Designing a minibinder against a fungal TUDOR domain-containing protein

The target was the hypervirulence associated protein TUDOR domain-containing protein from Cryptococcaceae, or possibly one domain of it. Its binding site consisted of strands and neighbouring loops that mixed hydrophobic, polar and charged side chains.

Target sequence: MSAPNKPLQLDPSQIYLQVSHSVSQPPPNPITKTGHQLRYVGQVGELEGEGVWQVIRPDGQVVKRGEEDWTKGEKSVVEEVKKLQGVKGVKVMPEVKQRPKRSEF

The starting minibinder, of 91 residues: DEEEDDEEEEREQLEEFAEFLDDSVRRYVTRTYRRDGSVSDRAIRRYIRAFLDWIRSIFEQYDLPFDAYAAEYIYRYFERHIRRVIRRLRQ

Here is the predicted structure of the unmutated complex.
């Protein structure tokens, strides 16, 4: 492999989970009891076993920050993912607050 | 004053992202230590570079600055954390 990996394509309005797992490949995309689907996006840099997962609503739409569905379901989703085989830890990726653009013309 | 407020907010975001990675750093350092019996200075620098590159990539995607101050902060933060983890493993 002669080309470096591309950086992850992340959207600051969306919810991502960092999942620590014991295998070199992530498990299949799981669906939680609440109907949320997790989609593997990539790994933290070159750190094998540290994956980034996008959260999908039961209706198939990407979960966005601040949605009531996610606010009510976050704890359940996180706890269920922690119980998956091979998972050592789960954290919700922190929000990055974009600064208002300054008028510096 | 506005420059100071912006710098403080940027610093706080850097700190939050650094802390977010604490468990990942601890796991990698622990695995290396258990495999090799030690963690060399070269391995420490390699780990810090990997975490720094990842954080830089995220900031760039969010259209946030990642300057020399941010790089130095991340380096110092993880060097302290990694060495602390190694000390605990030796005990």
């Amino acid at each position: 492999m002669s080309a470096p990996n591309k950086p992850l394509q992340l959207d600051p309005s969306q919810i991502y989970l960092q999942v620590s797992h014991s295998v070199s490949q992530p498990p299949p995309n799981p669906i939680t009891k609440t109907g949320h689907q997790l989609r593997y996006v990539g790994q933290v840099g070159e750190l094998e076993g540290e994956g980034v997962w996008q959260v999908i609503r039961p209706d198939g739409q990407v979960v966005k920050r601040g949605e009531e569905d996610w606010t009510k379901g976050e704890k359940s989703v996180v706890e269920e993912v922690k119980k998956l085989q091979g998972v050592k830890g789960v954290k919700v990726m922190p929000e990055v607050k974009q600064r208002p653009k300054r008028s510096e013309f | 004053d506005e420059e100071e407020d912006d710098e403080e907010e940027e610093r706080e975001q850097l700190e939050e992202f650094a802390e977010f990675l604490d468990d990942s750093v601890r796991r990698y350092v622990t695995r290396t230590y258990r495999r090799d019996g030690s963690v060399s200075d070269r391995a420490i620098r390699r780990y810090i570079r990997a975490f720094l590159d990842w954080i830089r990539s995220i900031f760039e995607q969010y259209d946030l600055p990642f300057d020399a101050y941010a790089a130095e902060y991340i380096y110092r933060y993880f060097e302290r954390h990694i060495r602390r983890v190694i000390r605990r493993l030796r005990q």

All structures and outcomes here came from computation, and none was measured in an experiment.

The first variant, Phe17→Lys/Phe20→Ile/Arg31→Ile, was predicted to perform worse than the starting design. The binder's Phe17 had rested on target Pro94 and Val96, and its Phe20 had covered target Gln18 and Lys91 through Pro94, whereas its Arg31 had only grazed the target. The variant could not be placed reliably. Losing both aromatic rings was a likely cause, although no change was tested alone.

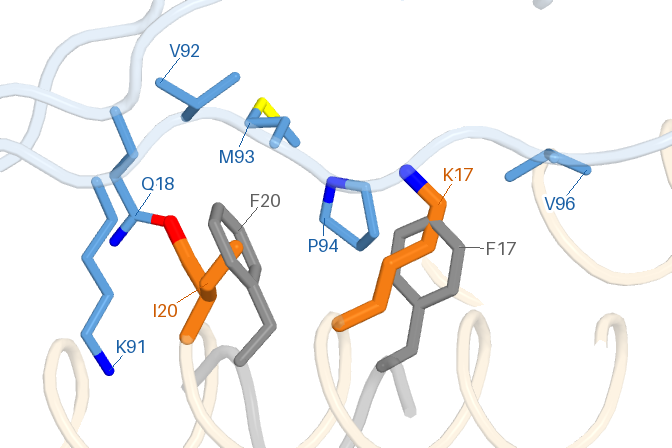
Phe20→Ile and Phe17→Lys near target Gln18, Met93, Pro94 and Val96, with old side chains gray, new ones orange and target residues blue. Each close-up shows one of several predicted models, with close polar atoms joined by dashes; some don't hold up in repeat predictions, and the text doesn't count them.

Relative to the starting design, Tyr28→Ile seemed to leave predicted complex formation unaffected. The tyrosine had leaned on target Leu47 and hydrogen-bonded to the backbone there and at Glu48. Isoleucine made no lasting contact, which suggested that those interactions were dispensable. The change was not kept.

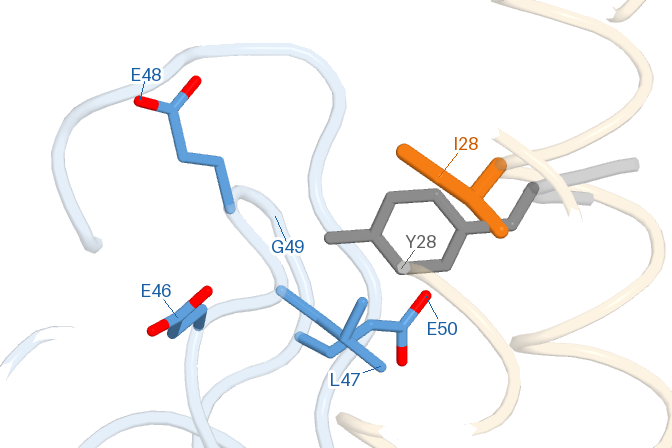
Tyr28→Ile beside target Leu47, Glu48 and Glu50.

The Glu3→Arg/Ile58→Met variant was expected to be about as able to bind as the start, and was not kept either. Arginine gave up a salt bridge to target Arg102, while methionine met the same target residues as isoleucine, Leu10 and Met93. One hydrophobic side chain apparently stood in for the other.

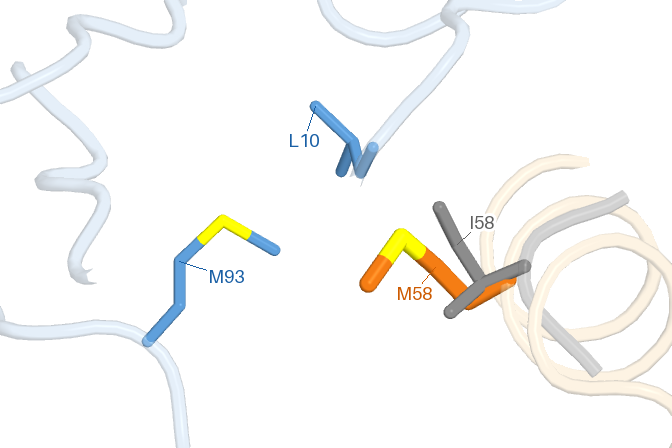
Ile58→Met beside target Leu10 and Met93.

With Ser24→Tyr, modelled binding appeared diminished. Serine had hydrogen-bonded to target Gln18 and Glu50, and with tyrosine no dependable arrangement of the complex emerged. The bulky ring probably did not fit where a small hydroxyl group had.

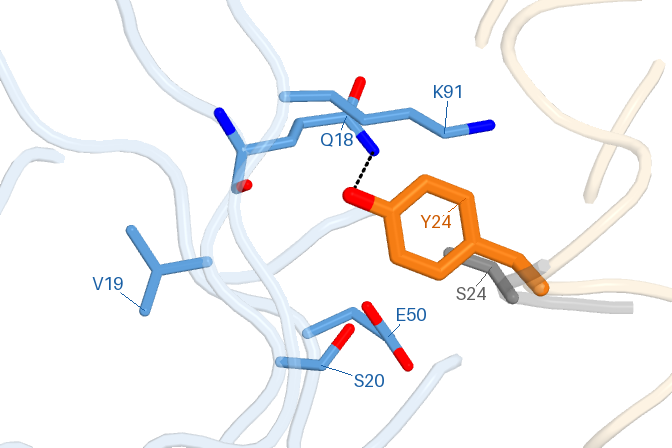
Ser24→Tyr near target Gln18, Ser20 and Glu50.

For Trp54→Tyr, predicted binding improved greatly, and this variant became the best design so far. On the binder's second helix, tryptophan had lain against target Val44, Gly45 and Met93. Tyrosine kept the valine contact and both touched and hydrogen-bonded to target Gln18. A smaller ring with a polar tip seemed to suit this partly polar patch.

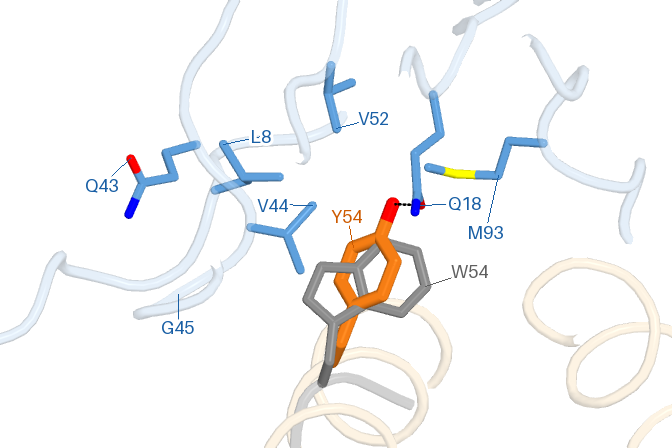
Trp54→Tyr among target Gln18, Val44, Gly45 and Met93.

The computed interaction between the target and the Arg27→His/Tyr54→Trp variant suffered badly. Histidine traded arginine's hydrogen bond to target Ser20 for contact with target Lys88. The restored tryptophan was the likelier cause, since it undid the previous gain. Yet it touched several hydrophobic residues and even bonded to target Gln18, so contacts alone did not explain the loss.

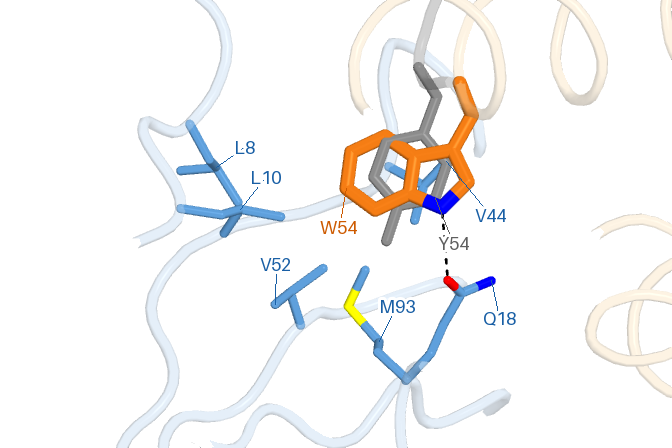
Tyr54→Trp among target Leu10, Gln18, Val44, Val52 and Met93.

The Arg27→His/Tyr62→Asn variant was predicted to perform better than the best design so far, and both changes were carried forward with Tyr54. Histidine now lay against target Ser20 and Lys88, hydrogen-bonding to target Glu50 where arginine had bonded to the serine. Asparagine retained tyrosine's contacts with target Pro12 and Val96 and added a bond from its own backbone to target Gln98. Either change could have supplied the gain.

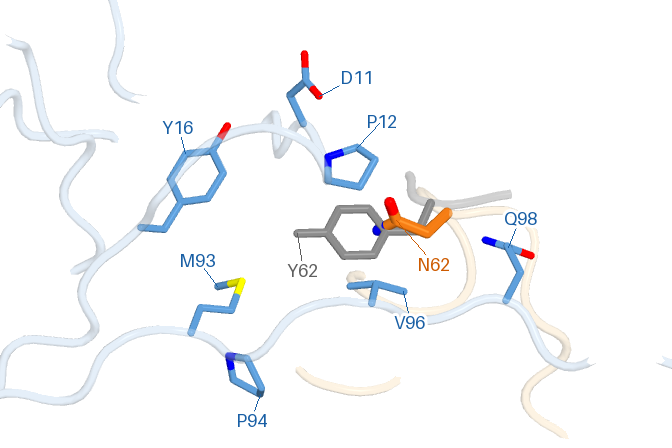
Tyr62→Asn near target Pro12, Val96 and Gln98.

Relative to that design, Asp6→Tyr seemed to disfavor modelled complex formation. Aspartate, early in the first helix, had only brushed target Arg99 and Pro100, and tyrosine settled against target Arg102. Removing a negative charge near this basic stretch may have cost more than the new contact returned.

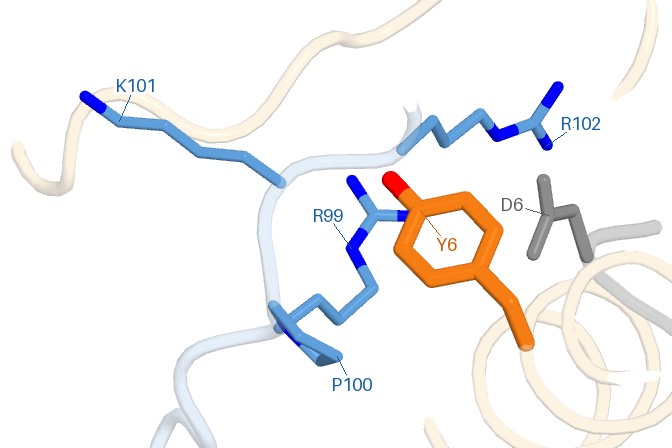
Asp6→Tyr near target Arg99, Pro100 and Arg102.

The Glu10→Asp change was expected to leave the binder far less able to bind. Glutamate had lain along target Arg99, and the shorter aspartate formed a salt bridge with it instead. Elsewhere, binder Leu21, Tyr54 and Leu64 each lost a contact. Reach apparently mattered even with charge preserved, perhaps by setting how the helix sat.

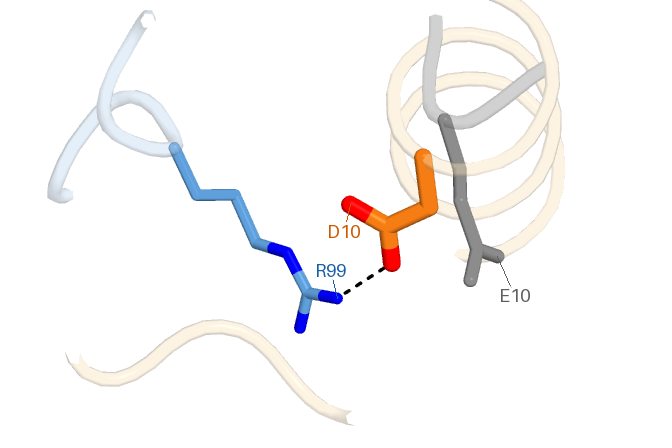
Glu10→Asp beside target Arg99.

In the presence of Gln13→Leu, predicted binding appeared sharply diminished. Glutamine had hydrogen-bonded to target Arg99 and the backbone of target Lys97. Leucine, whose side chain cannot make such bonds, hardly reached the target, so a polar anchor on this loop was probably lost.

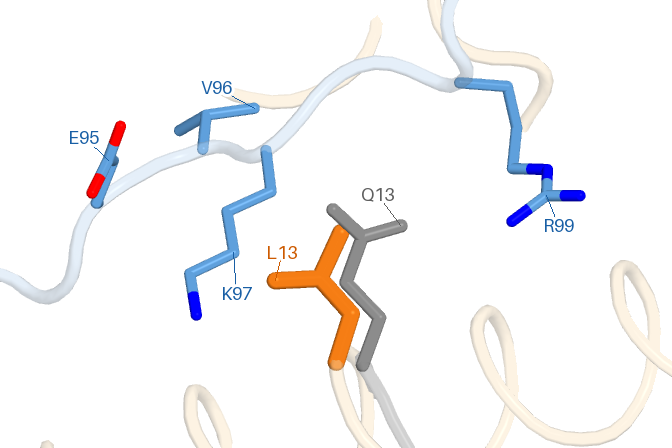
Gln13→Leu near target Glu95, Lys97 and Arg99.

For Phe20→Trp/Arg31→Asn/Asn62→Trp, computed binding deteriorated greatly. The binder's Trp20 kept phenylalanine's partners and bonded to the backbone of target Val92, while its Trp62 spread onto target Leu10, Asp11 and Met93. Its Asn31, however, lost arginine's bonds to the target backbone at His21 and Glu48. Binder Phe17, Tyr54 and Leu64 also lost contacts, so the larger rings may have displaced their neighbours, although the three effects could not be separated.

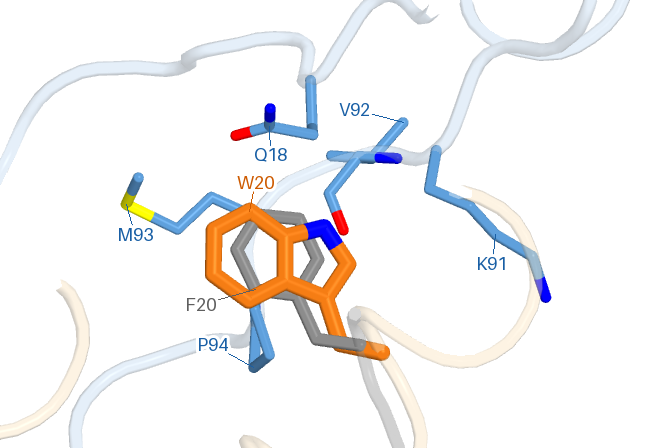
Phe20→Trp beside target Gln18 and Lys91 through Pro94.

The modelled interaction with the Asp23→Leu/Tyr54→Lys variant suffered severely, and no reliable complex emerged. The changes removed a salt bridge to target Lys91 and a ring that had nestled among target Leu8, Gln18, Val44 and Val52. Putting lysine's charge into that largely hydrophobic setting was a plausible cause.

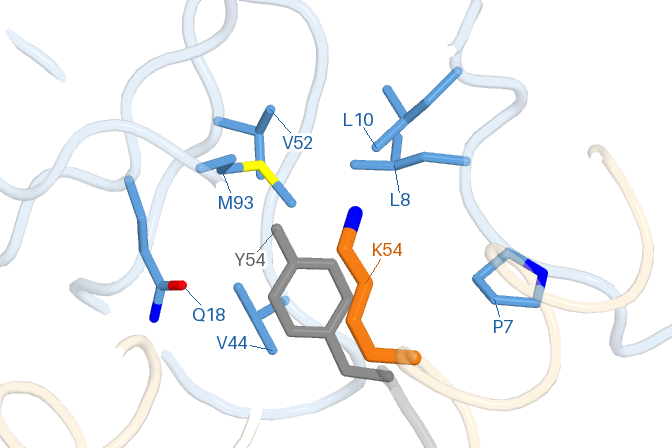
Tyr54→Lys among target Leu8, Gln18, Val44 and Val52.

The Asp23→Glu/Tyr54→Val variant was predicted to perform far worse than the best design so far. Glutamate touched target Lys91 without keeping the salt bridge. Valine still met target Leu8 and Val44 but no longer reached Gln18 or Val52. This suggested that hydrophobicity alone was insufficient at binder position 54, though the glutamate may have contributed.

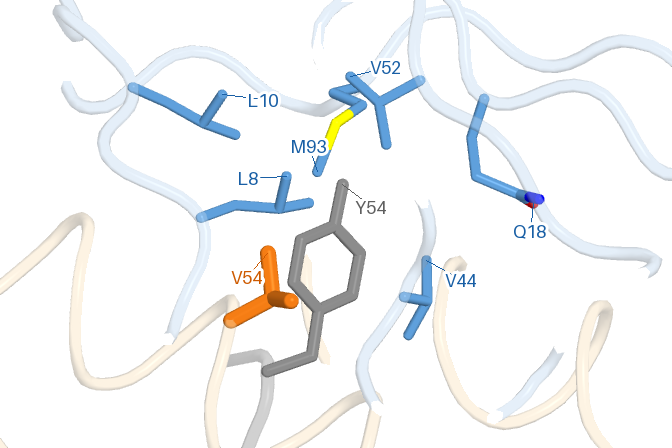
Tyr54→Val among target Leu8, Gln18, Val44 and Val52.

Relative to the best design so far, Phe51→Leu/Gln61→Phe/Leu64→His seemed to disfavor predicted complex formation strongly. The new leucine kept contact with target Leu47 but not Glu50. The new phenylalanine lay on target Gln9 and Leu10 without glutamine's bonds to the target backbone at Leu8 and Leu10. Histidine exchanged packing against target Val96 and Gln98 for a bond to the backbone of target Lys97. Any of these losses could have mattered.

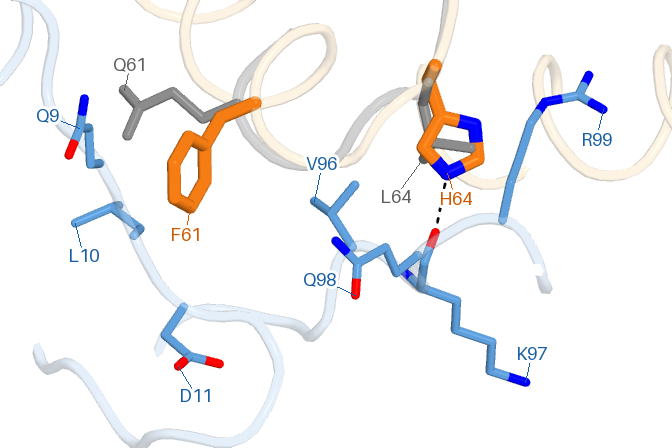
Gln61→Phe and Leu64→His near target Gln9, Leu10, Val96, Lys97 and Gln98.

The Arg56→Val change was expected to leave the binder less able to bind. Neither side chain at this second-helix position held a steady contact with the target, so direct contacts offered no explanation. Valine's weaker preference for helices may have acted indirectly.

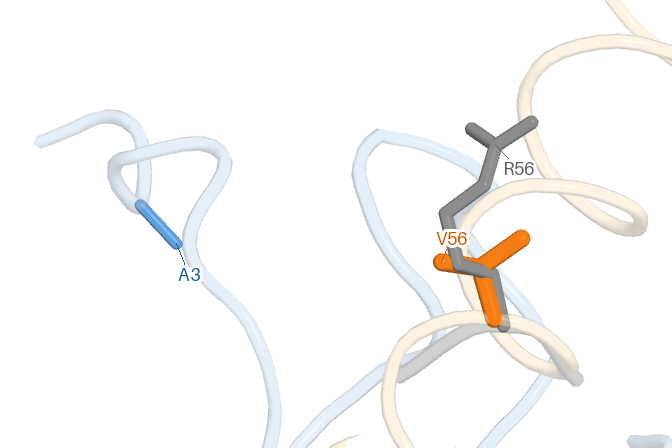
Arg56→Val shown with target Ala3.

With Asp23→Met/Tyr28→Gln/Asp63→Asn, modelled binding appeared enhanced, and all three changes were kept. Methionine replaced the salt bridge to target Lys91 with packing along that residue and the adjoining Gly89 and Val90, as a long, flexible side chain can. Glutamine preserved tyrosine's contacts and added a hydrogen bond to target Glu50. Asparagine, in a binder loop, made no lasting contact, where aspartate had skimmed target Gln98. The new packing and hydrogen bond were plausible contributors, but neither was isolated.

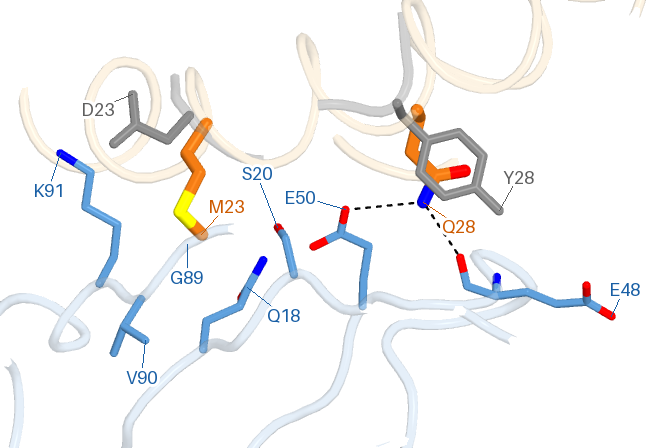
Tyr28→Gln and Asp23→Met near target Glu48, Glu50, Gly89, Val90 and Lys91.

This last variant was the best design overall, with a confidently modelled interface and far better predicted binding than the start. It carried Asp23→Met/Arg27→His/Tyr28→Gln/Trp54→Tyr/Tyr62→Asn/Asp63→Asn.

Final sequence: DEEEDDEEEEREQLEEFAEFLDMSVRHQVTRTYRRDGSVSDRAIRRYIRAFLDYIRSIFEQNNLPFDAYAAEYIYRYFERHIRRVIRRLRQ

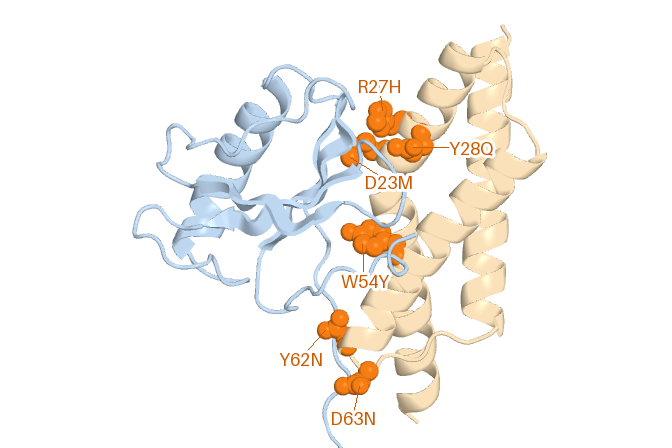
The whole final complex, with the target pale blue, the binder pale orange and side chains that differ from the start as orange spheres.

The predictions most clearly favored tyrosine at binder position 54, where it rested on target Val44 and hydrogen-bonded to target Gln18. On the binder's first helix, single changes supported an acidic Asp6 and a full-length Glu10 near target Arg99, a hydrogen-bonding Gln13 at target Lys97, and a small, polar Ser24 between target Gln18 and Glu50. Grouped changes gave less certain support to binder Phe17 and Phe20 around target Pro94, Gln61 against the target backbone, and hydrophobic Phe51 and Leu64. The same caution applied to the binder's flexible Met23 and its polar His27, Gln28 and Asn62.

The predictions favored avoiding bulk at binder position 24, a shorter acid at 10, leucine at 13, tyrosine at 6 and valine at 56. Designs with tryptophan, lysine or valine at 54 also fared much worse than those with tyrosine. Overall, this target appeared to reward side chains of suitable length with well-placed polar groups more than it rewarded extra bulk.